Mutational analysis of a nanobody designed against ribosomal protein bS16

The target is bS16, a protein of the small ribosomal subunit, from an unclassified member of the Elusimicrobiota. The site combines strand residues, parts of two helices and the end of the target chain. The binder is a 126-residue nanobody, numbered sequentially rather than by an antibody scheme. All structures and binding effects described here are inferred by computation, and none has been observed experimentally.

Target sequence: MAVAIKLKRIGKTLKPVYRVVVIHSKKRCQGAPIEELGHYNPSNKKDIFLNMERINHWIKIGAIVSDTVKGLIKKQTEVLKSI

Starting nanobody sequence: QVQLVESGGGLVQAGDSLRLSCAASGRTDRIYAIAWFRQAPGKEREFVAAIDWQLGDTYYADSVRGRFTISKDNAKNTVNLRMNSLKSEDTAIYYCAALVTLRSKNGRSPENWDYWGQGTQVTVSS

In the starting model, CDR1 and CDR2 lie against the target's His39 and its stretch from Asp47 to Glu53, with Arg30 of CDR1 forming a salt bridge to Asp47. CDR3 reaches the target's Ile48, Gln76, Val79 and Ser82. The binder's Phe47, Tyr59, Arg108 and Trp113 gather around the target's last residue, Ile83. Each mutant is built on and compared with the template, the best design so far.

The first mutant carries Ala33→Met in CDR1, where the alanine only grazes the target's Leu80 and Ile83. It scores below the template. No reliable binding pose emerges, which suggests that there is too little room for a long side chain.

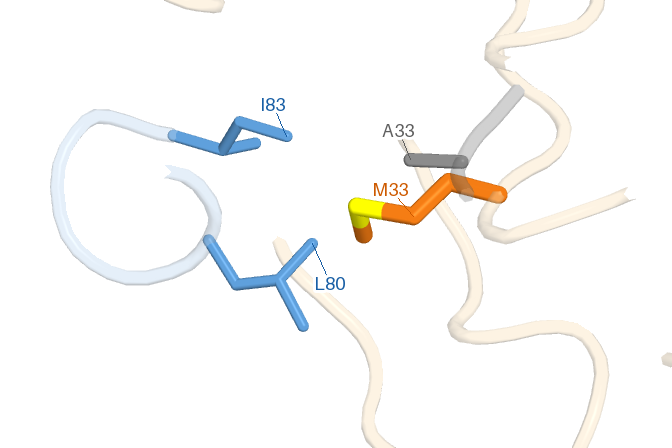
Ala33→Met near target Leu80 and Ile83, with the old side chain in gray, the new one in orange and target residues in blue. In every panel, a dashed line is a polar contact in that particular model; only those that persist from model to model count as bonds in the text.

Tyr32→Ala removes a CDR1 side chain that hydrogen-bonds to the backbone of target Ile48 and Phe49 and rests against Gln76. This mutant scores about level with the template, and the tyrosine stays. Alanine just brushes target Leu80, and the backbone-to-backbone bond from binder Gly107 to target Ser82 disappears. The tyrosine apparently contributes less than its contacts imply.

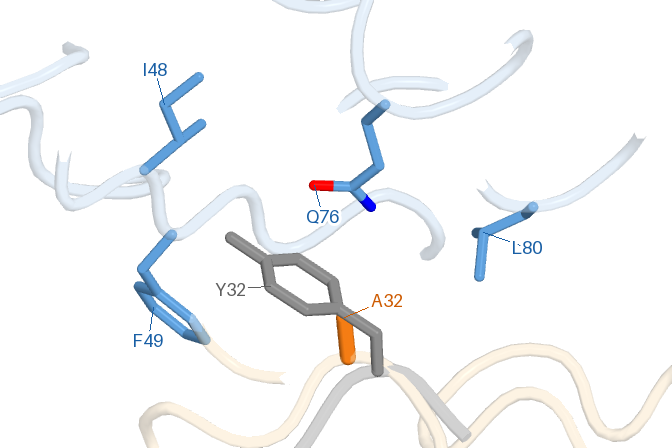
Tyr32→Ala with target Ile48, Phe49, Gln76 and Leu80.

Tyr32→Trp + Leu55→Val changes the same tyrosine and a CDR2 leucine that lies against target Met52 and Glu53. The pair scores below the template. The complex cannot be modelled with confidence. Tryptophan may be too bulky or valine too short, but their effects cannot be separated.

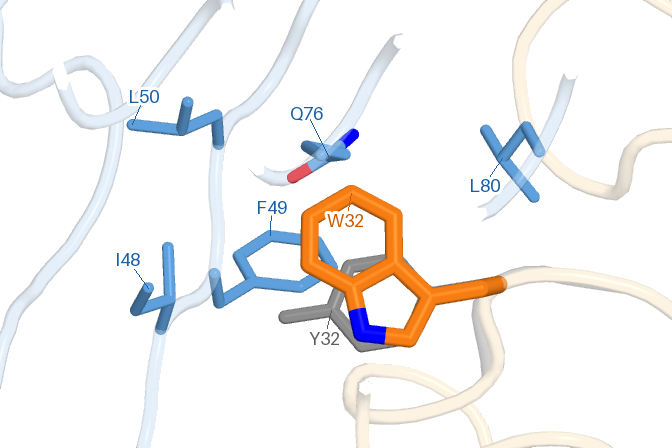
Tyr32→Trp, laid onto the template's pose, with target Ile48, Phe49, Leu50, Gln76 and Leu80.

Tyr59→Phe takes the hydroxyl from a CDR2 ring in contact with target Ile83. The result is essentially a tie, and the template is retained. Phenylalanine keeps that contact, so the ring alone seems sufficient at this stage.

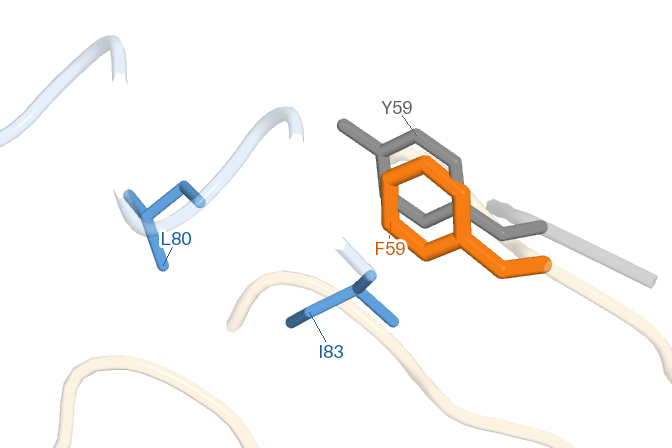
Tyr59→Phe with target Leu80 and Ile83.

Ile31→Leu alters a CDR1 residue that makes only marginal contact with target Phe49. The mutant scores much the same as the template and is set aside. Leucine is equally peripheral, which probably explains why the change in branching matters little.

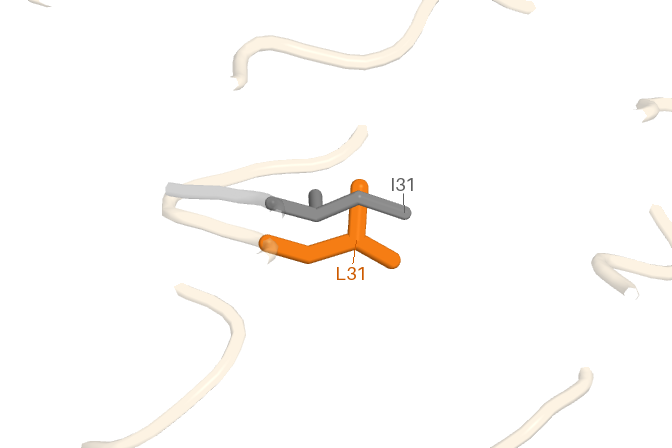
Ile31→Leu, with no target residue close enough to be drawn.

Gln54→Leu replaces a CDR2 residue that hydrogen-bonds to the backbone of target Leu50 and Met52 and leans on Asn51. This mutant scores below the template. It yields no dependable pose. A leucine side chain cannot form hydrogen bonds, so it would probably cover polar backbone groups without satisfying them.

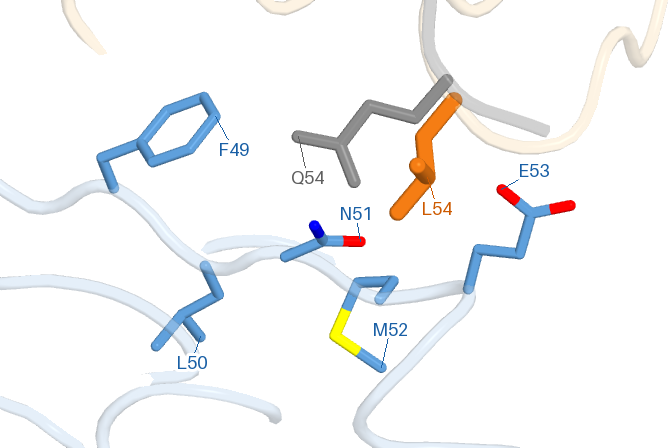
Gln54→Leu, laid onto the template's pose, with target Phe49, Leu50, Asn51, Met52 and Glu53.

Gly107→Pro falls in CDR3, where the glycine backbone hydrogen-bonds to target Ser82, including to its backbone. The mutant scores above the template and takes its place. Proline gives up those bonds and sits against target Ser82 and Ile83. Elsewhere, binder Tyr59 gains a hydrogen bond to the backbone of target Leu80, and binder Thr101 meets target Lys46. Binder Leu55 loses target Glu53, and binder Lys105 loses its bond to Ser82. The proline ring plausibly adds nonpolar contact while stiffening the loop.

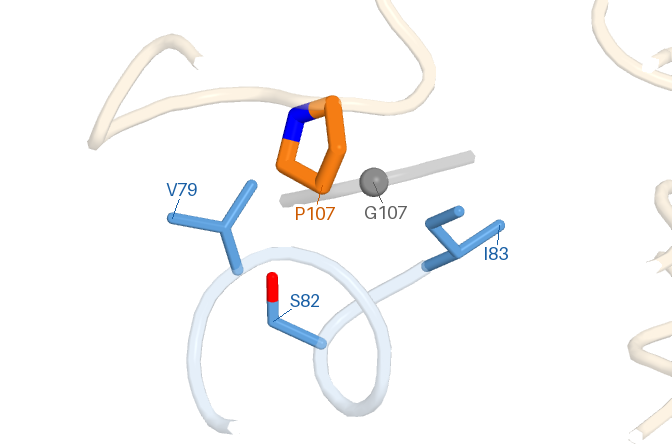
Gly107→Pro with target Val79, Ser82 and Ile83.

On this template, Tyr32→Phe + Asp52→Ile changes the tyrosine, which now also lies against target Phe49, and a CDR2 aspartate that skims target Leu80. The mutant scores far below the template. No convincing pose is found. Since even alanine was tolerated at position 32 earlier, suspicion falls on the branched isoleucine, although neither mutation is tested alone.

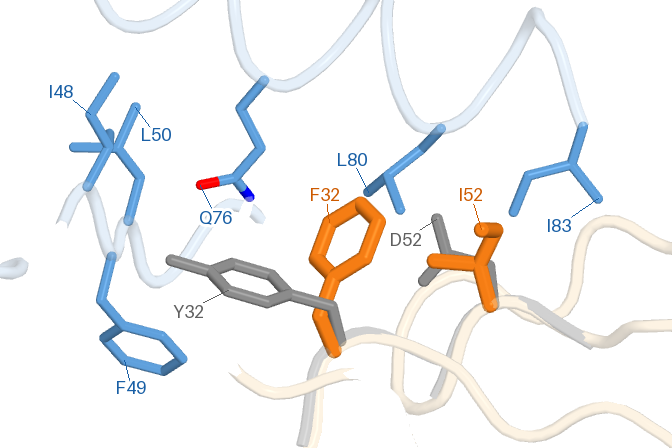
Tyr32→Phe + Asp52→Ile, laid onto the template's pose, with target Ile48, Phe49, Leu50, Gln76, Leu80 and Ile83.

Tyr32→Ser + Ala50→Glu pairs a small polar replacement for that tyrosine with a change to a CDR2 alanine that scarcely reaches target Ile83. It scores far below the template. The pose is again unreliable. A charge beside the nonpolar Ile83 could be costly, though the serine may share responsibility.

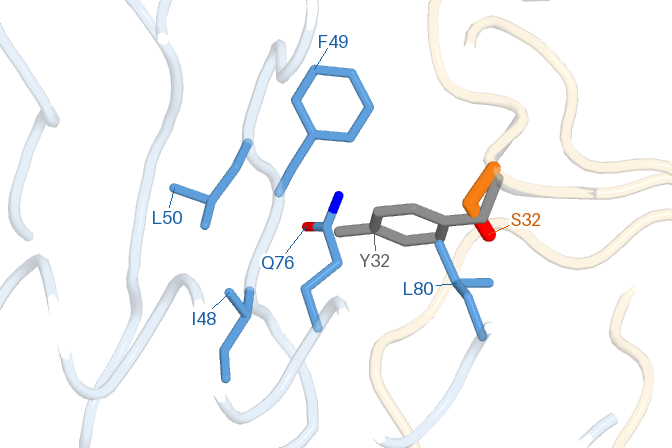
Tyr32→Ser, laid onto the template's pose, with target Ile48, Phe49, Leu50, Gln76 and Leu80.

Tyr32→Glu + Ala50→Val revisits the same two binder positions, beside target Phe49 and Ile83 respectively. The template scores far above this mutant. The model settles on no trustworthy arrangement. Both mutants at position 50 enlarge the alanine, so crowding is a possible common cause, but both also put a polar residue at 32.

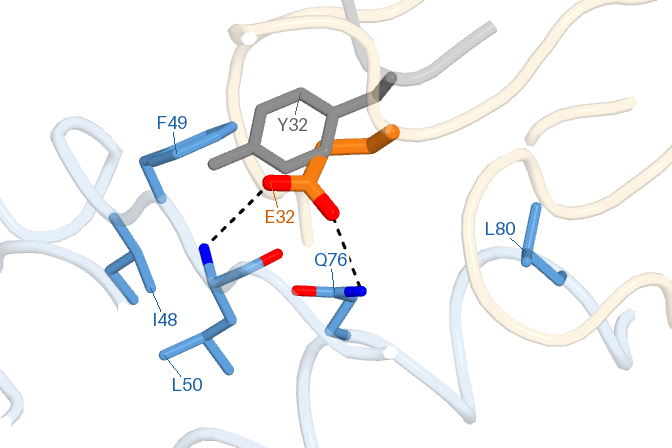
Tyr32→Glu with target Ile48, Phe49, Leu50, Gln76 and Leu80.

Arg103→Lys changes a CDR3 arginine that lies against target Lys46, bringing two positive charges together. The mutant scores on a par with the template, so arginine remains. Lysine leaves Lys46 and lightly touches target Val79. Any relief of repulsion may be offset by the lost packing.

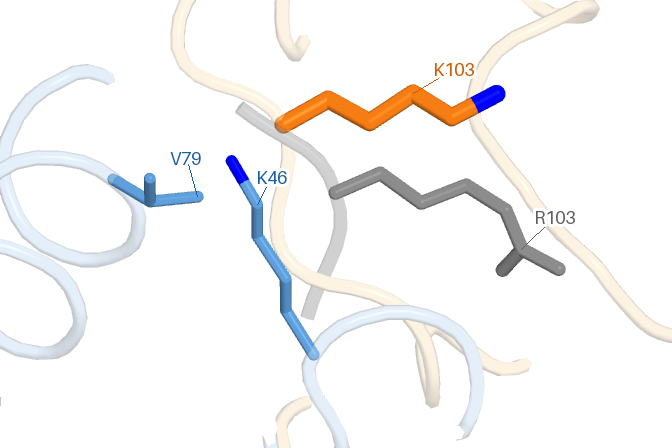
Arg103→Lys with target Lys46 and Val79.

Asp29→Ser + Leu99→Phe alters two residues with only faint contacts, the first from CDR1 to target Phe49 and the second from CDR3 to target Leu80. Scoring above the template, this mutant becomes the new one. Serine remains marginal, whereas phenylalanine presses against target Val79 and Leu80. Binder Tyr32 gains contact with Leu80 but loses its bond to the Phe49 backbone, and binder Thr101 leaves target Lys46. The larger ring covering a hydrophobic patch is the likelier explanation, although the two mutations are not separated.

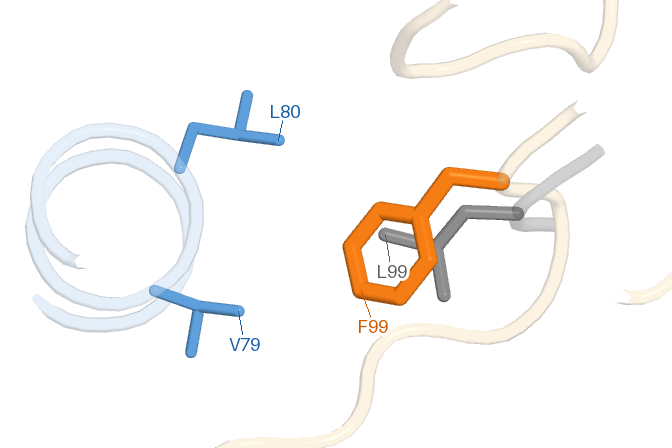
Leu99→Phe with target Val79 and Leu80.

Tyr32→Leu follows, at a point where the tyrosine hydrogen-bonds to the backbone of target Ile48 and contacts Phe49, Gln76 and Leu80. The mutant scores far above the template and is carried forward. Leucine retains only the contact with Phe49, so the contacts alone do not explain the gain. A medium-sized nonpolar side chain may fit more comfortably now that binder Phe99 also occupies the surface of target Leu80.

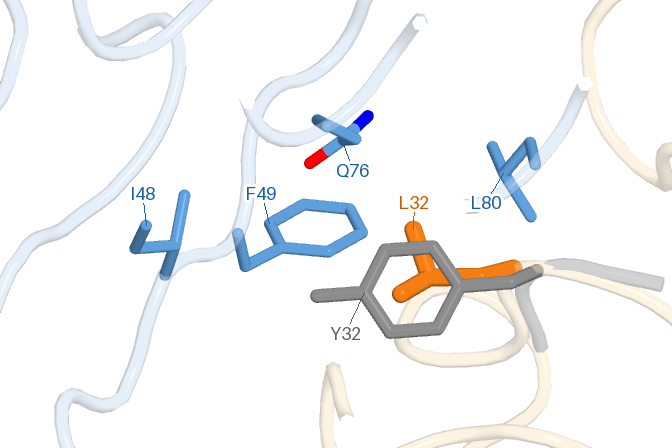
Tyr32→Leu with target Ile48, Phe49, Gln76 and Leu80.

Arg30→Lys + Tyr59→Gly changes an arginine resting on target His39 and a tyrosine that now spans target Lys81 and Ile83. The combination scores below the template. Lysine only brushes His39 and Phe49, and glycine hardly reaches Ile83. Binder Phe99 picks up Ile83, while binder Arg103 approaches the like-charged target Lys45. Losing the ring at 59 is a plausible cause, given that phenylalanine was tolerated there, but the lysine may contribute.

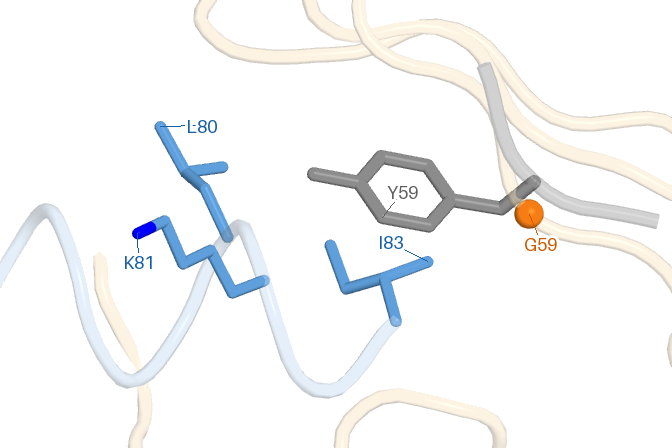
Tyr59→Gly with target Leu80, Lys81 and Ile83.

Leu32→Ala + Phe99→Leu shrinks the side chains that cover target Phe49 and target Val79 and Leu80, respectively. This mutant scores far below the template. Each replacement makes only slight contact with Leu80. Binder Arg30 gains a hydrogen bond to target His39, and Arg103 again nears target Lys45. The loss probably reflects reduced hydrophobic packing, though it cannot be apportioned between the two positions.

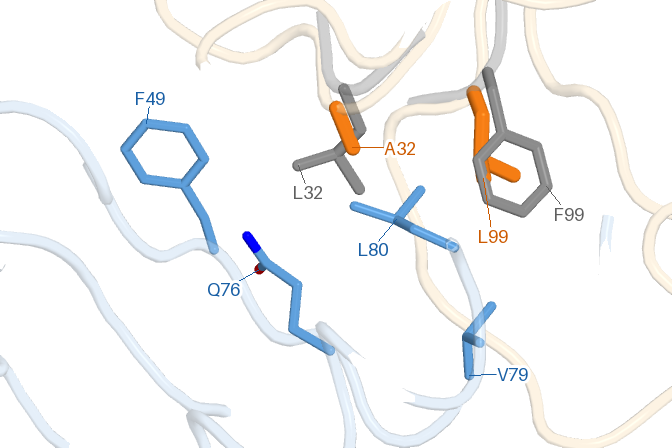
Leu32→Ala + Phe99→Leu with target Phe49, Gln76, Val79 and Leu80.

Leu55→Phe enlarges the CDR2 residue lying against target Met52. The template scores far above it. Phenylalanine still contacts Met52, but binder Trp113 loses target Ile83 and binder Arg103 moves near target Lys45. The local contact does not account for the drop; the rigid ring may shift the whole nanobody and disturb distant packing.

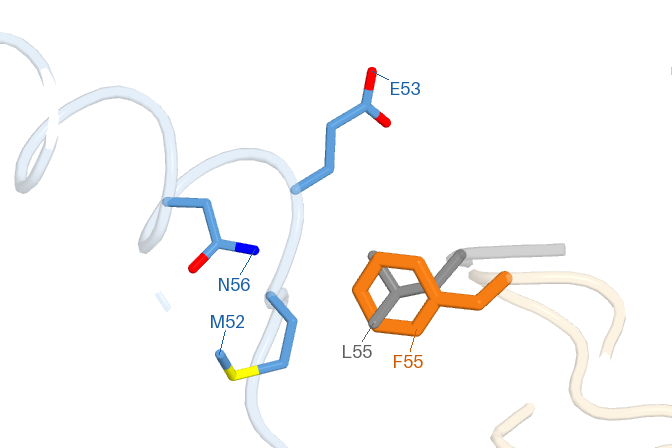
Leu55→Phe with target Met52, Glu53 and Asn56.

The best design overall therefore carries Asp29→Ser + Tyr32→Leu + Leu99→Phe + Gly107→Pro. It scores far above the starting nanobody, and its interface is predicted with confidence.

Final nanobody sequence: QVQLVESGGGLVQAGDSLRLSCAASGRTSRILAIAWFRQAPGKEREFVAAIDWQLGDTYYADSVRGRFTISKDNAKNTVNLRMNSLKSEDTAIYYCAAFVTLRSKNPRSPENWDYWGQGTQVTVSS

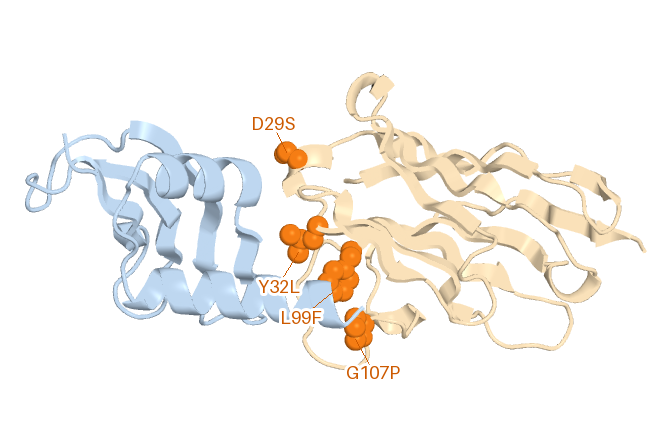
The final complex, with the target in pale blue, the binder in pale orange and the side chains that differ from the start as orange spheres.

Against this target, the predictions favor close nonpolar packing supported by a few hydrogen bonds to the backbone. On the target's final helix, they favor binder Phe99 over Val79 and Leu80, with binder Leu102 bridging to target Ile48. The terminal Ile83 is surrounded by the binder's Phe47, Tyr59, Pro107, Arg108 and Trp113, with Arg108 also bonding to its backbone. Proline is preferred to glycine at 107, and an aromatic ring appears useful at 59. Across the site, the models favor leucine at binder position 32 against target Phe49, leucine at 55 against target Met52, and glutamine at 54 to satisfy the backbone of target Leu50 and Met52. Binder Arg30 covers target His39, while positions 31 and 103 accept conservative changes.

The predictions disfavor methionine at binder position 33, leucine at 54, phenylalanine at 55, and shrinking 32 and 99 together. Enlarging Ala50 or making Asp52 hydrophobic also looks risky, although that evidence comes only from double mutants. Fit appears to matter more than the number of hydrogen bonds, since both Gly107→Pro and Tyr32→Leu surrender such bonds and improve predicted binding.